Client: An aspartate closes an alanine-rich stretch of helix on my target, a bacterial acetyltransferase. What suits a nanobody there?

Target: MLETARLLLTPLTLEEDAAALFAIQSDPVVMRYWNHAPWTDLVQARDAIVADQAAQADGTLWKLGIRERDSGALVGTCMLFAVERDSRRGEIGYNLAASAQGKGYMTEALDGFIRHLFTVRGLRRLEAEIDPRNAASAKLLLRLGFQQEGLLRERWVVDGEISDSALYGLLAEDFQRARPAA

Starting nanobody: EVQLVESGGGVVQPGRSLRLSCAASGFTLSSYSMHWVRQAPGKGLEWIGNINPEGDTNYNPSLKSLVTISRDDSTNTLYLQMNSLRAEDTAIYYCAKLVVSYDGSSGYNPRLYWGKGTLVTVSS

In silico complex, binder last:
């Protein structure tokens, strides 16, 4: 579907990806700042791929596996959701396997994904919500041109733990002006 | 009370056709995207296809030529027509209502709520 210098961004399939997705989403380091616990059973990965397929058929989700071009290995995911059609905005989400961190992969994948969302999908604005303690994700969003636009105090209570949300926004006009070529 | 009740399963020979029904109560079926999924013995769920409120259908590419989804709004009933059945089509078949949470977080979680299912066994 989408290509970058080192990566292929293609839909997840139950036949090829359940085990690899489980390995990513069962890792407590990867899942530390997510709003749910790491997975503990492979069936969770299979069920999630099926639910994602259903949501994509409805047009409420667009989710891609991030794959190394040379090996074909699934190293992460990225997605578009919460699309508001009249305002042409949406929210992005992403994760990366711990073993794939430190290689610039997520910056590379999201640059290609965001460029597609602005130039082909015609969105005007993208949003991201992160735990403000997630310094790596904050640096990534800033590198991609997102700006922090707010902080929602005590937005989440997950397993009795309270956490804030930092809100980030990116406008298509600002992204294109700062990055005239990928 | 929201209920989905599947029926029409049973033992069928390879090559035959079968139509499954799903009676919905507690909600108007045509107001939601309705899906069929199946679970073969010892395997995870497999998505078959959907019909949206407008009547448009989408199918799993691996099954597209073998299945047809329809609904009857006057009886609040969803259907799955299956043709040229094979042993690998042996599964419990569920109709499902898609519910998606829009909490505005990395925790985006589409969910399928399904009934008790109906068993289809394809055996010679």
């Amino acid at each position: 579907m989408l290509e970058t210098a080192r990566l292929l961004l293609t839909p997840l399939t139950l036949e090829e990806d359940a085990a690899a997705l489980f390995a990513i989403q069962s890792d407590p380091v990867v899942m530390r700042y997510w709003n749910h616990a790491p997975w503990t059973d492979l069936v969770q990965a299979r069920d999630a791929i099926v639910a994602d397929q259903a949501a994509q058929a409805d047009g409420t989700l667009w989710k891609l596996g991030i794959r190394e071009r040379d090996s074909g290995a699934l190293v992460g995911t990225c997605m578009l959701f919460a699309v508001e059609r009249d305002s042409r905005r949406g929210e992005i989400g992403y994760n990366l396997a711990a073993s794939a961190q430190g290689k610039g992969y997520m910056t590379e994948a999201l640059d290609g994904f965001i460029r597609h969302l602005f130039t082909v999908r015609g969105l005007r604005r993208l949003e991201a919500e992160i735990d403000p303690r997630n310094a790596a994700s904050a640096k990534l969003l800033l590198r991609l041109g997102f700006q922090q636009e707010g902080l929602l105090r005590e937005r989440w209570v997950v397993d009795g733990e309270i956490s804030d949300s930092a809100l980030y926004g990116l406008l298509a006009e600002d992204f294109q002006r700062a990055r005239p070529a990928a | 009370e929201v209920q989905l009740v599947e029926s029409g399963g049973g033992v069928v020979q390879p090559g035959r056709s079968l139509r499954l029904s799903c009676a919905a109560s507690g909600f108007t079926l045509s107001s939601y995207s309705m899906h069929w999924v199946r679970q073969a013995p010892g395997k995870g769920l497999e998505w078959i296809g959907n019909i949206n409120p407008e009547g448009d259908t989408n199918y799993n590419p691996s099954l597209k030529s073998l299945v047809t989804i329809s609904r009857d709004d006057s009886t609040n009933t969803l259907y799955l027509q299956m043709n040229s059945l094979r042993a690998e089509d042996t599964a419990i078949y569920y109709c499902a209502k898609l519910v998606v949470s829009y909490d505005g977080s990395s925790g985006y979680n589409p969910r399928l709520y399904w009934g008790k299912g109906t068993l289809v066994t394809v055996s010679s």

Consultant: That is the target's D58, numbering each chain sequentially rather than by antibody convention. It hydrogen-bonds to binder S33 and N50, while the target's nearby V50, A51, A54, A55 and A57 offer a nonpolar surface. All structures here are computed, and every verdict on binding is a model's judgment of the interface, not a measurement.

Client: What does the replacement H35→W do in CDR1?

Consultant: It ranks lower, so the start remains the running best. Histidine rests against the target's A54, whereas the variant cannot be placed reliably. Tryptophan may be too bulky there.

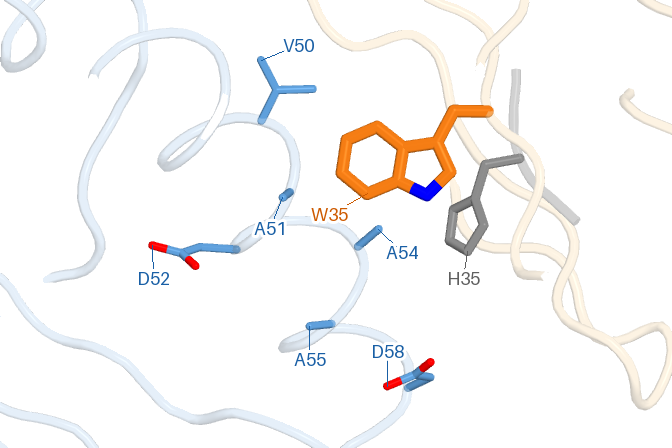
H35→W near target A54, A55 and D58, with the old side chain gray, the new one orange and target residues blue. These views use one predicted model apiece and draw its polar contacts as dashes; the text counts only contacts that most of the models share.

Client: And S33→P, also in CDR1?

Consultant: That ranks far higher and is carried forward. Proline trades serine's hydrogen bond to the target's D58 for close packing. Binder H35 now bonds to D58, and binder N50 to the target's A57 backbone, though binder L112 leaves A54. Proline's rigidity may position its neighbours for those bonds.

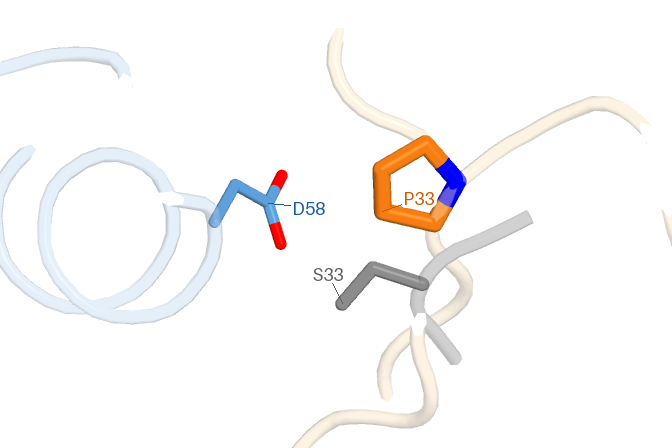
S33→P beside target D58.

Client: In CDR3, what about L98→W + S105→R + S106→F?

Consultant: It comes out far behind in the prediction and is dropped. Leucine lay against the target's A54 and A55, while the serines met its Y33 backbone and W34. No dependable pose emerges, perhaps because the larger side chains crowd the site.

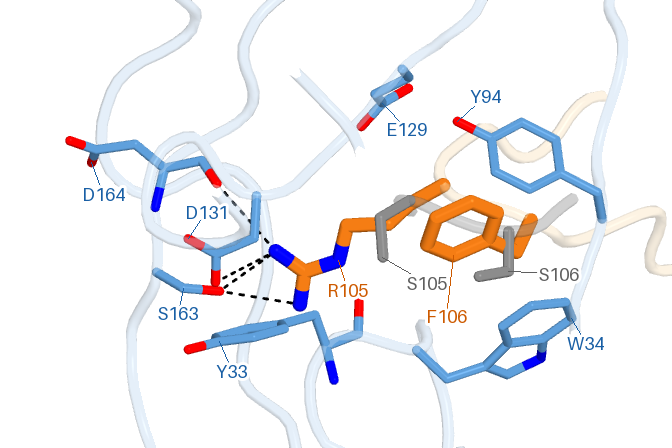
S105→R + S106→F near target Y33, W34 and E129.

Client: How does N109→H fare in that loop?

Consultant: It ranks about level and is not kept. Asparagine grazed the target's H36, and histidine lies against both W34 and H36, yet the added contact brings no evident benefit.

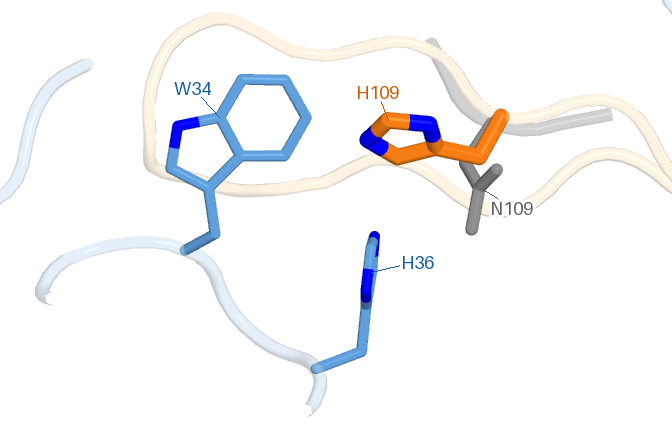
N109→H with target W34 and H36.

Client: Suppose the step is G104→L + N109→Q + P110→V?

Consultant: Binding is predicted to be far weaker, so the running best stands. Leucine reaches the target's F81 and E129, glutamine bonds to its H36, and valine keeps proline's contacts with A51 and A55. However, binder Y108 loses its hydrogen bond to target T60, which may outweigh the gains.

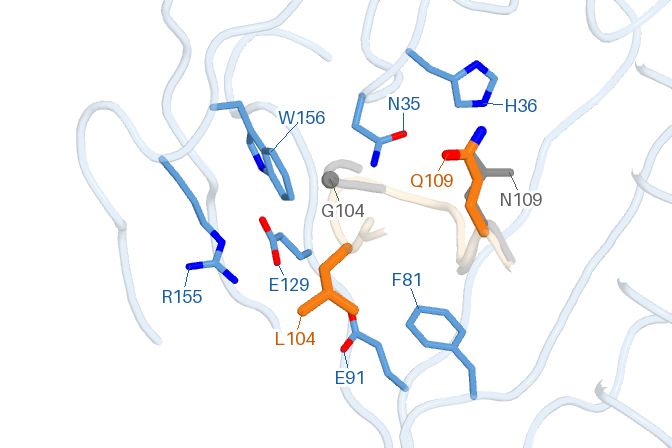
G104→L + N109→Q near target H36, F81 and E129.

Client: What happens with D103→G, in CDR3?

Consultant: The ranking hardly moves, and aspartate stays. It touched the target's W34, N35 and H36, hydrogen-bonding to H36. Glycine only skims the surface, so those contacts seem dispensable.

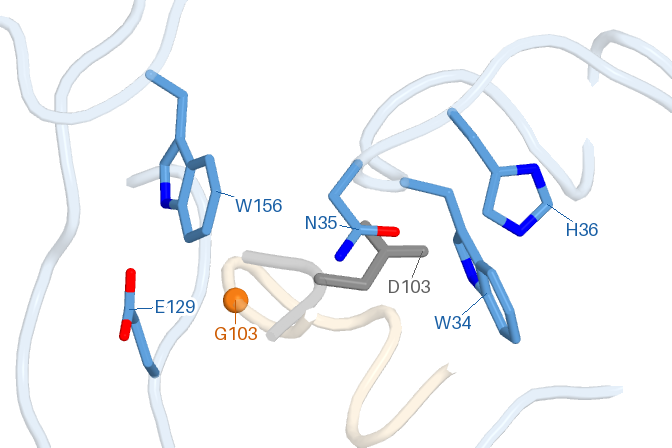
D103→G near target W34, N35 and H36.

Client: And D103→S?

Consultant: The prediction is roughly a tie, so nothing changes. Serine merely brushes the target's N35, F81, E129 and W156, again suggesting that this position needs no negative charge.

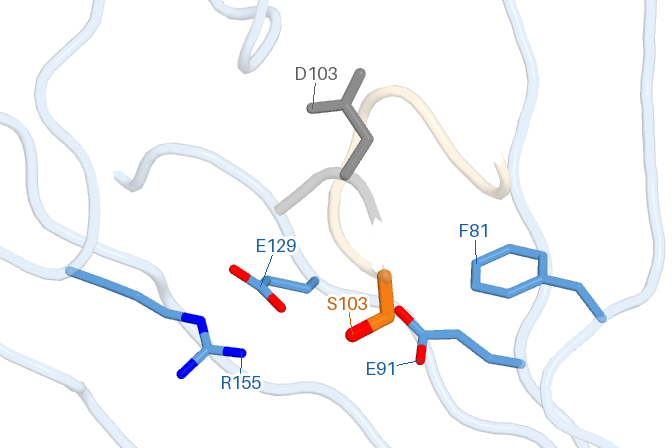
D103→S near target F81, E91 and E129, with the old binder laid onto the new pose.

Client: What comes of S106→N + N109→H + L112→F, all in CDR3?

Consultant: It is predicted to bind more tightly and becomes the running best. Binder residue 106 moves from the target's W34 to G93, Y94 and I130, with a backbone bond to E129, while histidine meets W34. Leucine touched only target A51, but phenylalanine covers V50, A51 and A54. A broad ring plausibly suits those small nonpolar residues, though this step cannot apportion credit.

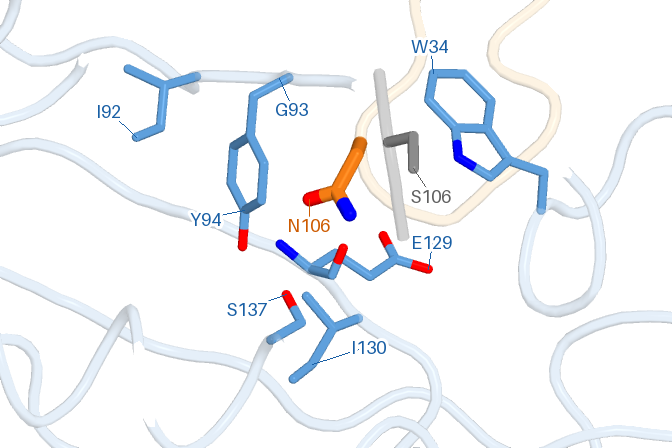
S106→N among target W34, G93, Y94, E129 and I130.

Client: How about S101→D, earlier in the loop?

Consultant: It ranks much the same and is left out. Neither side chain contacts the target steadily, and a new bond from binder D103 to the target's N35 backbone makes no apparent difference.

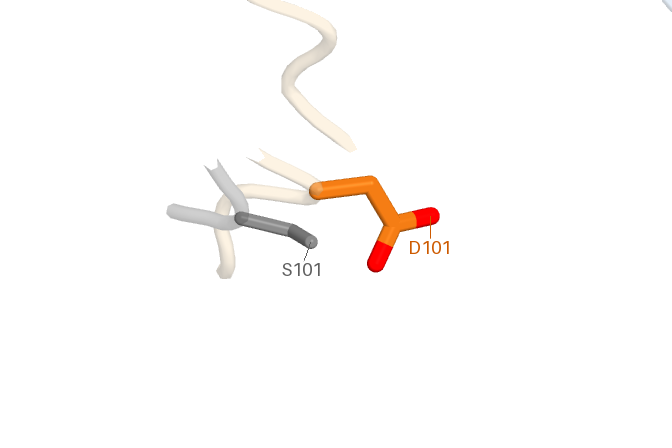
S101→D, with no target residue close enough to draw.

Client: And G107→R + Y108→F + F112→Y?

Consultant: That ranks far lower and is discarded. With no trustworthy pose, the cause is uncertain. Phenylalanine lacks the hydroxyl that probably bonded to target T60, arginine adds bulk near target W34 and F81, and tyrosine brings a polar group to the nonpolar helix face.

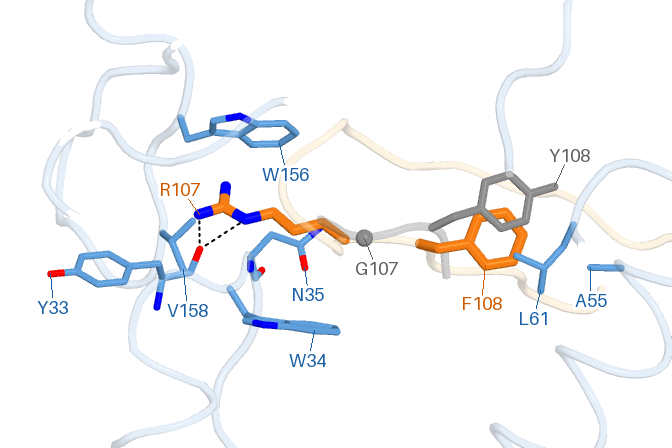
G107→R + Y108→F near target W34, A55 and L61.

Client: What of P33→L + S105→Y + Y108→R?

Consultant: The prediction puts it far behind, and the running best holds. Proline touched the target's D58, serine its I130 and D131, and tyrosine its T60, L61 and F81. The variant has no reliable placement, and disturbing any of these patches could be responsible.

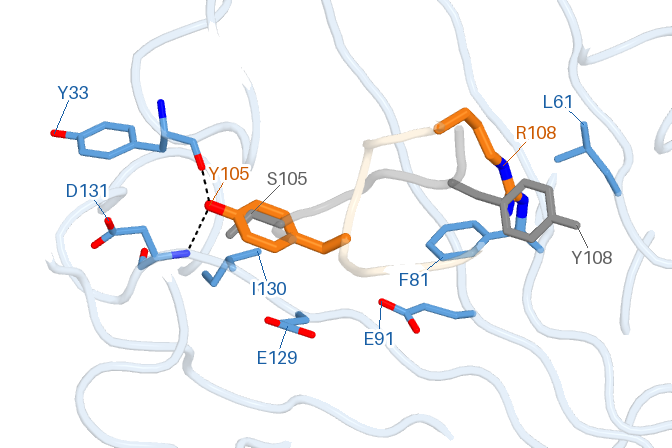
S105→Y + Y108→R near target L61, F81, I130 and D131.

Client: Where does G104→V + S105→H + F112→I land?

Consultant: Far lower in the ranking, so it is dropped. Valine meets the target's N35 and W156, and histidine bonds to its Y33, D164 and S165. But isoleucine retains only target A51, binder Y108 loses its T60 bond, and binder H109 leaves W34. The new bonds apparently cannot compensate.

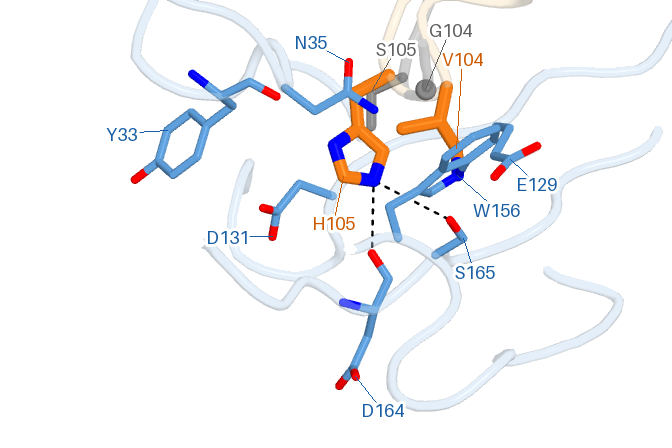
G104→V + S105→H near target N35, D131, W156 and S165.

Client: What about L29→F in CDR1, as part of L29→F + D103→G + R111→E?

Consultant: This comes out ahead in the prediction and becomes the running best. Binder residue 29 has no steady contact either way, glycine gives up aspartate's hold on target N35 and H36, and residue 111 shifts from grazing target H36 to grazing A51. The contacts don't explain the gain.

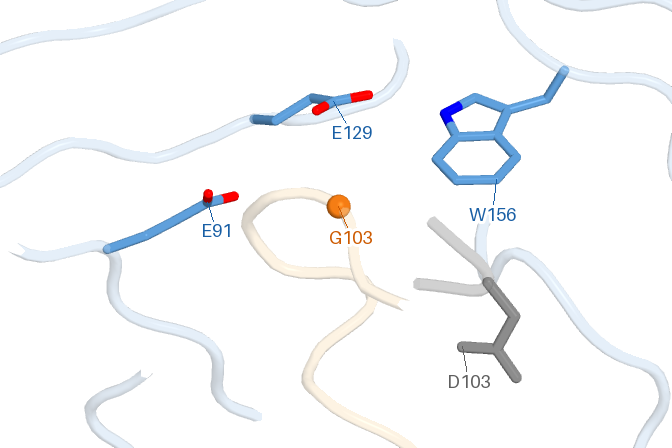
D103→G near target E91, E129 and W156, with the old binder laid onto the new pose.

Client: And G104→S + S105→Q + P110→L?

Consultant: It is predicted to bind more weakly and is not adopted. Serine bonds to target N35 and glutamine reaches E129, D131 and W156, but leucine loses proline's contact with target D52. Binder Y108 switches its bond from T60 to D52, and binder H109 leaves W34 and H36, suggesting a displaced loop.

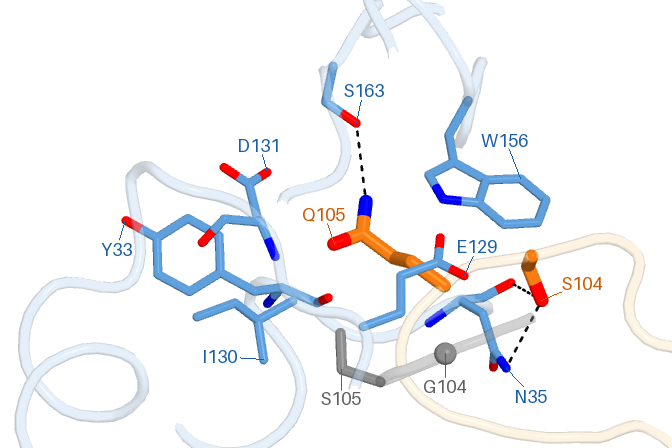
G104→S + S105→Q near target N35, E129 and W156, with the old binder laid onto the new pose.

Client: What does P110→F do alone?

Consultant: It ranks lower, so proline stays. Proline fits against the target's A51, D52 and A55, whereas phenylalanine meets A55 and L61. Binder Y108 loses both its L61 contact and its T60 bond, as though the new ring pushes it aside.

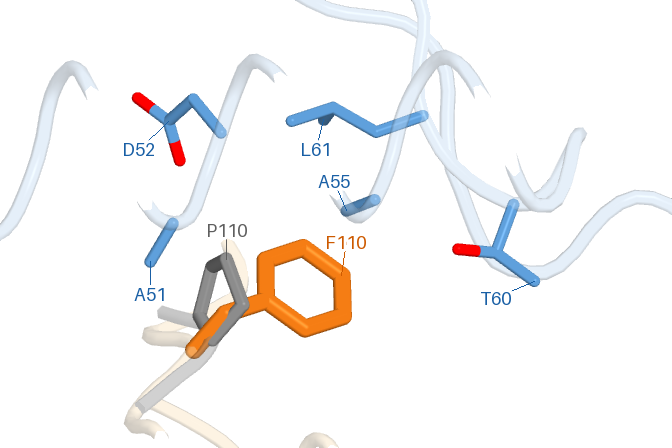
P110→F among target A51, D52, A55, T60 and L61.

Client: How does H35→A + G103→R + G104→D compare?

Consultant: It falls far behind in the prediction and is rejected, with no convincing pose. Alanine cannot reproduce histidine's bond to target D58, and aspartate may be repelled by target E91 and E129. Replacing both glycines could also strain the loop.

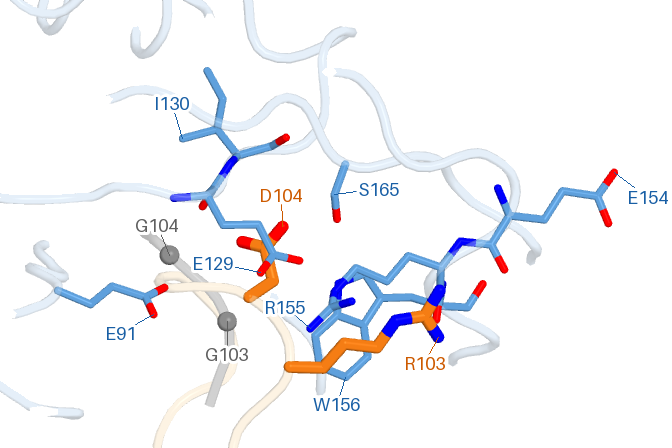
G103→R + G104→D near target E91, E129 and W156, with the variant laid onto the earlier design's pose.

Client: And N106→S?

Consultant: The rank is essentially unchanged, and asparagine is retained. Either residue now lies against the target's W34, and with serine, binder S105 gains contact with I130. Both small polar side chains seem acceptable.

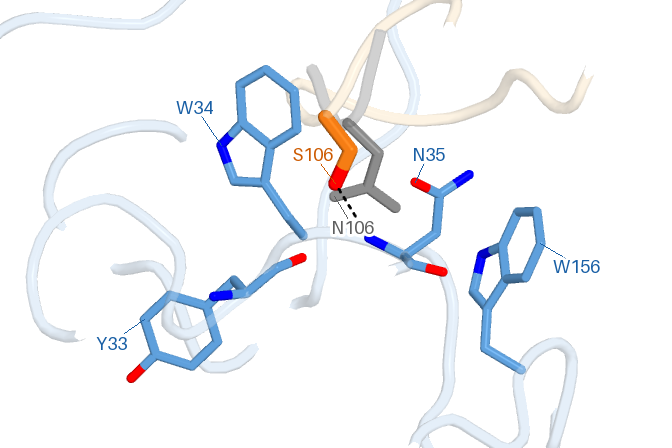
N106→S near target Y33, W34 and N35.

Client: Which design is best overall?

Consultant: The one carrying L29→F + S33→P + D103→G + S106→N + N109→H + R111→E + L112→F. It ranks far higher than the start, and its interface is confidently predicted.

Final sequence: EVQLVESGGGVVQPGRSLRLSCAASGFTFSSYPMHWVRQAPGKGLEWIGNINPEGDTNYNPSLKSLVTISRDDSTNTLYLQMNSLRAEDTAIYYCAKLVVSYGGSNGYHPEFYWGKGTLVTVSS

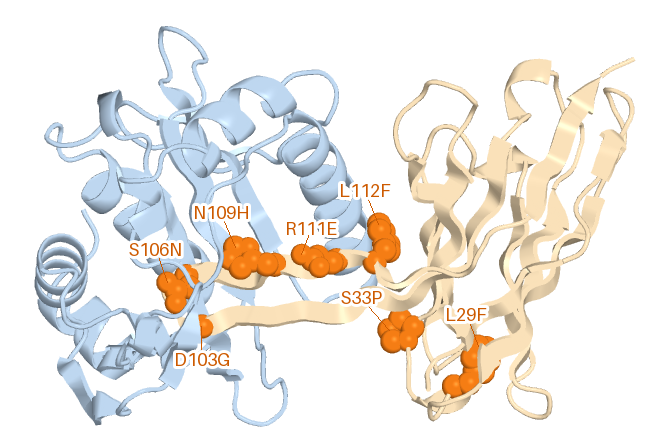
The whole final complex, with the target pale blue, the binder pale orange and side chains that differ from the start as orange spheres.

Client: So what does this target want from a binder?

Consultant: The predictions favor surrounding its D58 with proline at binder position 33, the only replacement to help on its own, and hydrogen-bond donors at H35 and N50. They favor nonpolar cover for the helix from binder L45, W47, L98, a compact P110 and probably an aromatic F112. They also favor tyrosine at binder 108, bonded to the target's T60 and lying against L61 and F81: every variant seen to lose that bond ranks lower.

Binder position 101 tolerates serine or aspartate, and 103 and 106 accept the small residues tried. Avoid large rings at 35 and 110, and be wary of replacing G104 or enlarging S105, although that evidence comes only from combined replacements. Extra loop contacts are not predicted to pay when they cost helix coverage or the bond to T60.